Side-chain swaps in a nanobody against a MafI family immunity protein

The site on this MafI family immunity protein poses a mixed chemical problem: its largely helical surface sets leucine, valine and tryptophan among acidic and basic residues. A binder has to cover the nonpolar groups while accommodating the charges beside them. All structures and binding changes reported here are computational predictions, not experimental observations.

Target sequence: MDWDELNGKLRGVVLEVAHLLLPAEVQDIWEYIDYDEPGLAFETLCTQLHEHDSVVSADTVGRLREVGSAMDLEPRQWQILRVSN

Starting nanobody: QVQLQESGGGLVQPGGSLRLSCAASGSTDGIFLMGWYRQPPGKQREWVATISYDGTTAYADSVKGRFAISRDNAKNTVYLQMNDLKPEDTAVYYCNAWSGIDESWGQGTQVTVSS

This is the structural model for those sequences.
């Protein structure tokens, strides 16, 4: 997965779950991607979803796993999220 | 402040199509996300689709492949093309915009899909 593909997938997942977050949180995450901090963006996204006790779809967790794994990030970041059936 | 006005709702048969429009006015320069939500009869409002200022889109699983969100930045207008409509798509559709920390909502437009 190259940089452009990674960033595109990360932005897509952010938009999929934006409705579960506060506007300011989403803007901060989006700016991290804009300033070439995709690892911080991903970590912040997962942390905020967890703090809000958000429920995400299995497909959404799958996309988070794909992106997080491509960046060699700790699996616990997405594994702690609540998944809808 | 941002004001949002939806249009394009109506009555359609299953399998039909509608195109919703949402025009933004007011302090629109700071809008970074616009989206569509819907409230089915007797149910809570649910997310449908979002588009960012750079054109990235996302859709709820229930509408993927059938709905397409797009925008015209020159007109500050977002569209929702709804194809292959089903009775479960019946709802009031609301437009939403995020500008900084502010969130704005339209008044809604009724979509009814009836066999």
């Amino acid at each position: 997965m190259d940089w452009d593909e990674l960033n595109g997938k990360l932005r897509g997942v952010v938009l999929e779950v934006a409705h579960l977050l506060l506007p300011a949180e989403v803007q901060d995450i989006w700016e991290y991607i804009d300033y070439d901090e995709p690892g911080l963006a991903f970590e912040t996204l997962c942390t905020q979803l967890h703090e809000h006790d958000s429920v995400v779809s299995a497909d959404t967790v799958g996309r988070l796993r794909e992106v997080g794994s491509a960046m060699d990030l700790e699996p616990r970041q997405w594994q702690i999220l609540r998944v809808s059936n | 402040q941002v004001q949002l006005q939806e249009s394009g709702g109506g009555l359609v048969q299953p399998g039909g199509s509608l195109r919703l429009s949402c025009a933004a006015s007011g302090s629109t320069d700071g809008i970074f996300l616009m989206g569509w939500y819907r409230q089915p009869p007797g149910k809570q409002r649910e997310w449908v689709a979002t588009i960012s200022y750079d054109g990235t889109t996302a859709y709820a699983d229930s509408v993927k492949g059938r709905f397409a969100i797009s925008r015209d930045n020159a007109k500050n207008t977002v569209y929702l093309q709804m194809n292959d409509l089903k009775p479960e798509d019946t709802a009031v559709y609301y437009c939403n915009a995020w500008s900084g920390i502010d969130e704005s909502w339209g008044q809604g437009t009724q979509v009814t899909v009836s066999s």

Numbering is sequential along each chain, not by an antibody scheme. Every swap is in the binder, and each mutant is made from and compared with the best design so far.

1. For W98M, in CDR3, predicted binding improves. Met98 keeps the tryptophan's contacts with target Ala18, Pro23 and Val26 but gives up Leu22. Elsewhere, binder Tyr37 gains a hydrogen bond to target His19 and binder Asp61 a salt bridge to target Arg63, while links to target Asp34 and Arg11 disappear. The flexible side chain may let the interface settle differently. The swap is kept.

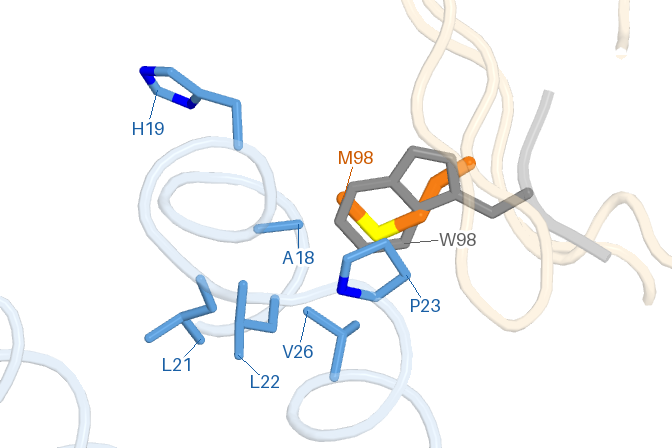
W98M near target Ala18, Pro23 and Val26, with the old side chain gray, the new one orange and target residues blue. Here and below, any dashes link polar atoms that lie close in one sampled model; the description keeps to bonds found in a majority of the models.

2. Mutant S52F, in CDR2, has far higher predicted affinity. Ser52 touches only target Trp30, whereas Phe52 packs against both Trp30 and Leu15, probably burying nonpolar surface that a small hydroxyl side chain cannot cover. Binder Phe32 also reaches target Pro23, and the backbone of binder Gly100 hydrogen-bonds to target Gln27. This swap is carried forward.

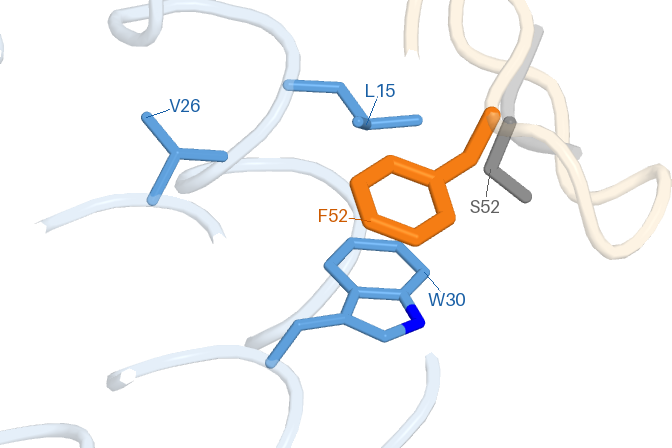
S52F beside target Leu15, Val26 and Trp30.

3. Put simply, I101Y is expected to make the binder stick less tightly. Both side chains at this CDR3 position only graze target Pro23, so the contacts do not explain the loss. Ile101 stays.

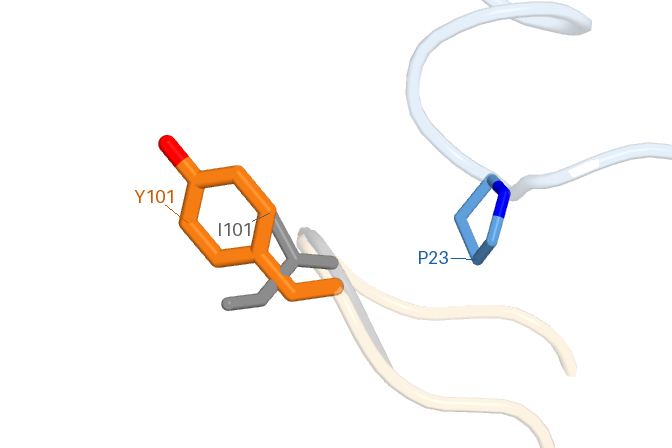
I101Y near target Pro23.

4. With A58V, in CDR2, predicted binding weakens sharply. Ala58 lies against target Leu15, and there may be no room for valine's two extra methyl groups. The mutant has no reliably modelled pose, so that explanation is tentative. Ala58 is retained.

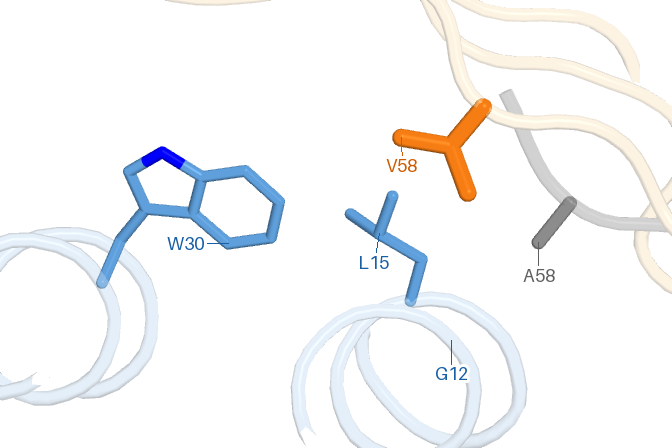
A58V with target Gly12, Leu15 and Trp30.

5. Mutant T57A, also in CDR2, has similar predicted affinity. Threonine and alanine both merely brush target Leu15, suggesting that the hydroxyl contributes little. The best design so far is unchanged.

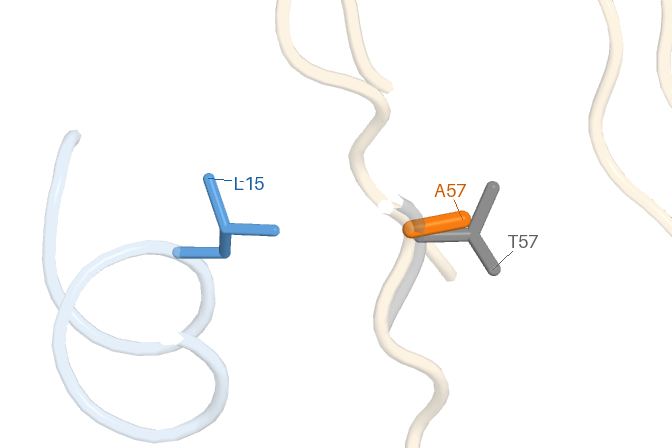
T57A near target Leu15.

6. F52W is predicted to leave the binder sticking about as tightly as before. The larger ring keeps target Leu15 and Trp30 and adds Val26, and binder Thr50 gains a hydrogen bond to the Leu15 backbone. Binder Asp54, however, loses its hydrogen bond and packing with target Trp30. These changes may offset one another, and Phe52 stays.

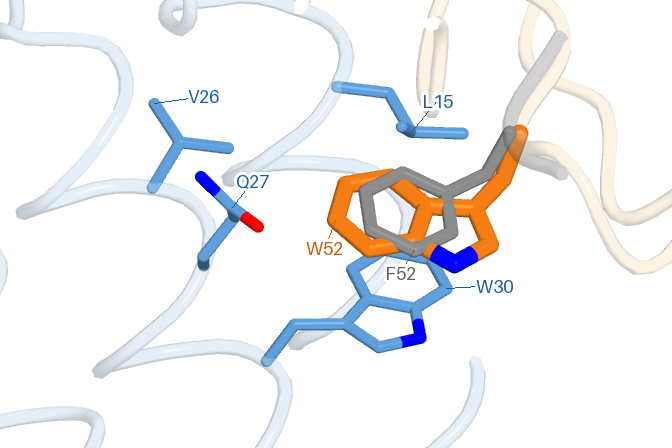
F52W among target Leu15, Val26, Gln27 and Trp30.

7. For F52K, predicted binding is much weaker. Lysine still reaches target Trp30 but loses Leu15, and binder Asp54 again parts from Trp30. A thin chain with a charged tip is probably a poor substitute for a ring on this nonpolar patch. The swap is dropped.

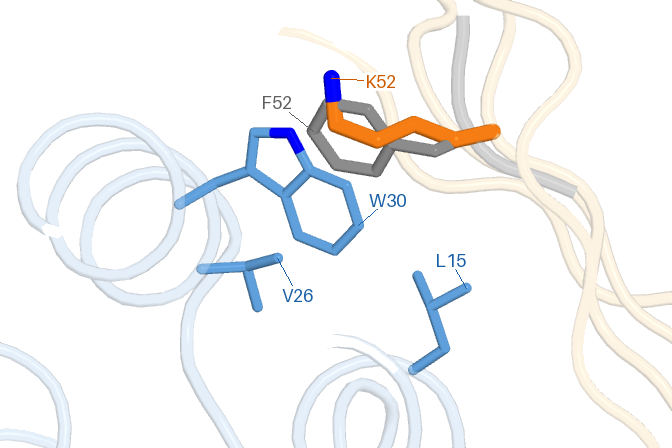
F52K with target Leu15, Val26 and Trp30.

8. Mutant F32W, in CDR1, has far lower predicted affinity. Phe32 rests on target Pro23, Val26 and Gln27, a space that may be too tight for an indole. The mutant cannot be placed with confidence, which leaves the cause uncertain. Phe32 is kept.

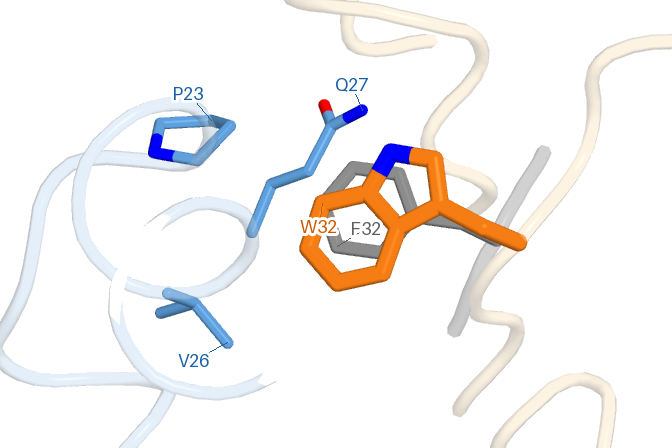
F32W beside target Pro23, Val26 and Gln27.

9. Together, Y53S, T57A, S99R and G100R are expected to make the binder stick more tightly. Gly100 offers only a backbone hydrogen bond to target Gln27. Arg100 hydrogen-bonds to Gln27, forms a salt bridge with target Asp28, and meets target Ala24 through packing and a backbone-to-backbone hydrogen bond. Position 53 has no stable contact before or after, Ala57 still skims target Leu15, and Arg99 just reaches target Pro23. The contacts point to Arg100, but this mutant cannot apportion credit. All four swaps are carried forward.

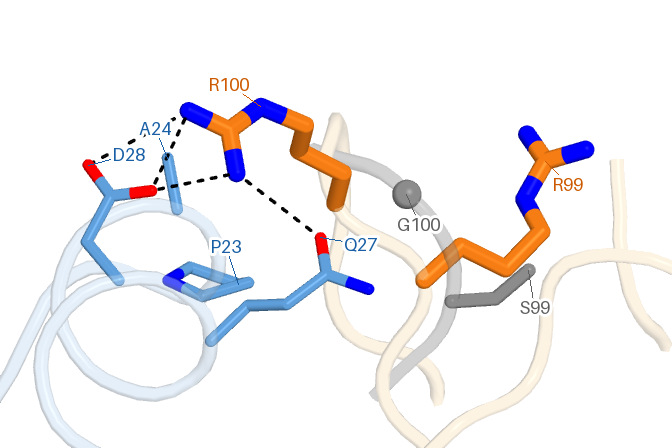
G100R and S99R with target Pro23, Ala24, Gln27 and Asp28.

10. With L33N, T50K, D54E and A57H, predicted binding weakens greatly. In CDR1, Asn33 loses leucine's light contacts with target Leu15 and Ala18. In CDR2, Lys50 lies against both of those residues, Glu54 keeps the hydrogen bond to target Trp30 but not the packing, and His57 remains peripheral. Polar and charged groups may be costly beside Leu15, although no single swap can be blamed. None is kept.

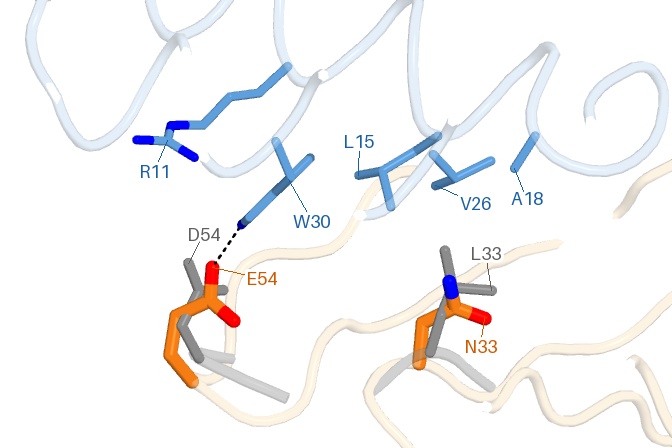
D54E and L33N with target Arg11, Leu15, Ala18, Val26 and Trp30.

11. Mutant D29S, in CDR1, has similar predicted affinity. Neither side chain holds a lasting contact with the target, so the charge here appears to matter little. Asp29 stays.

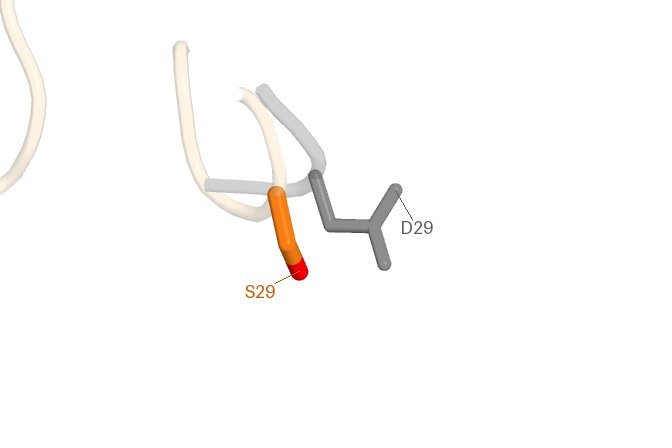
D29S, with no target residue close enough to be drawn.

12. Combined, F52V, S53G, R99M and D102G are predicted to loosen the binder's hold. Val52 still touches target Leu15 and Trp30, but binder Phe32, Asp54 and Thr56 lose packing with target Pro23, Trp30 and Arg11, respectively. Position 53 remains out of contact, and positions 99 and 102 only graze Pro23. Losing the ring is a plausible cause, though it is not isolated here. The set is dropped.

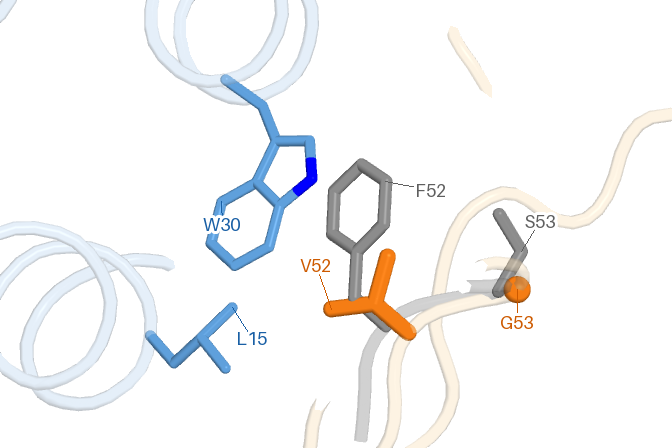
F52V and S53G near target Leu15 and Trp30.

13. For D102E, in CDR3, predicted binding is essentially unchanged. The swap preserves the charge, and both acids make only glancing contact with target Pro23. Asp102 is retained.

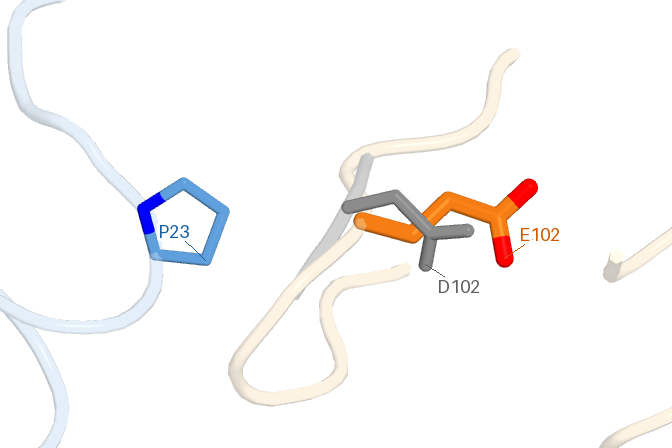
D102E near target Pro23.

14. Mutant F52P has lower predicted affinity. Proline keeps contact with target Leu15 and Trp30, but binder Phe32, Asp54 and Thr56 lose the same packing as in the valine-containing mutant. A compact nonpolar residue seems to replace the aromatic ring only in part. Phe52 stays.

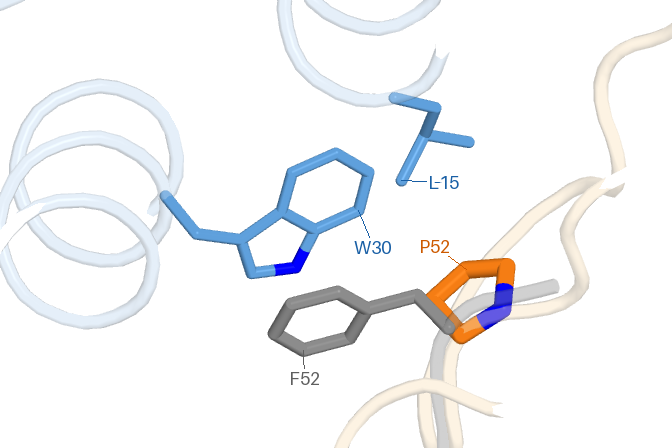
F52P beside target Leu15 and Trp30.

15. R100N alone is expected to make the binder stick less tightly. Asn100 merely packs against target Gln27, giving up the salt bridge to Asp28 and the hydrogen bonds to Gln27 and Ala24. This single swap supports a role for arginine's reach and positive charge, and Arg100 is kept.

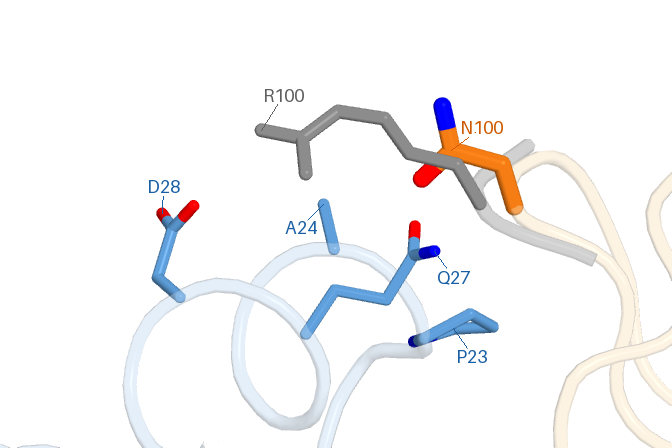
R100N with target Pro23, Ala24, Gln27 and Asp28.

16. With F52G, predicted binding weakens sharply. Lacking a side chain, glycine hardly reaches target Leu15 or Trp30. Binder Asp54 gains a salt bridge to target Arg11 while losing its hydrogen bond to Trp30, which apparently cannot make up for the uncovered nonpolar surface. The swap is dropped.

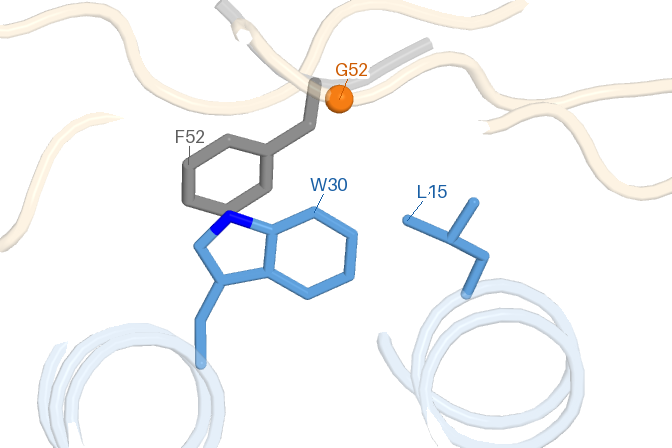
F52G near target Leu15 and Trp30.

The best design overall is mutant 9, which carries S52F, Y53S, T57A, W98M, S99R and G100R. It has a confidently modelled interface and is predicted to bind far better than the starting nanobody.

Final sequence: QVQLQESGGGLVQPGGSLRLSCAASGSTDGIFLMGWYRQPPGKQREWVATIFSDGTAAYADSVKGRFAISRDNAKNTVYLQMNDLKPEDTAVYYCNAMRRIDESWGQGTQVTVSS

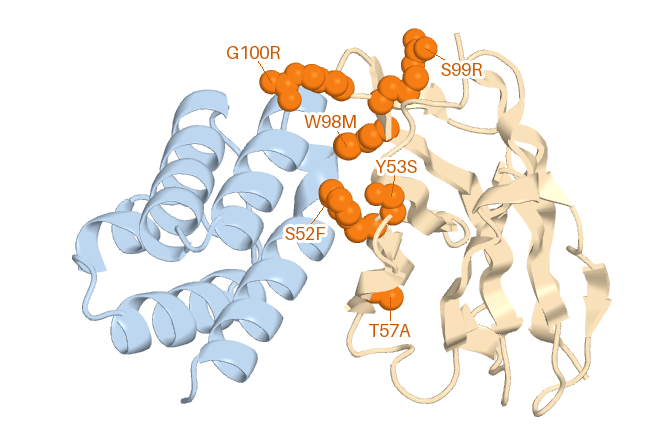
The final complex, with the target pale blue, the binder pale orange and side chains that differ from the start as orange spheres.

Against this target, the predictions favor a large aromatic side chain at binder position 52, covering target Leu15 and Trp30. Phenylalanine and tryptophan do about equally well, proline does worse, and serine, glycine and lysine do far worse. They also favor arginine at 100, within reach of target Gln27 and Asp28, and methionine over tryptophan at 98, against target Ala18 and Pro23.

Binder Phe32, on target Pro23, Val26 and Gln27, and Ala58, on target Gly12 and Leu15, appear best left at their present size. The predictions also argue against tyrosine at 101 and, less certainly, against added polar or charged groups beside target Leu15. The modest single swaps at peripheral positions 29, 57 and 102 make little predicted difference.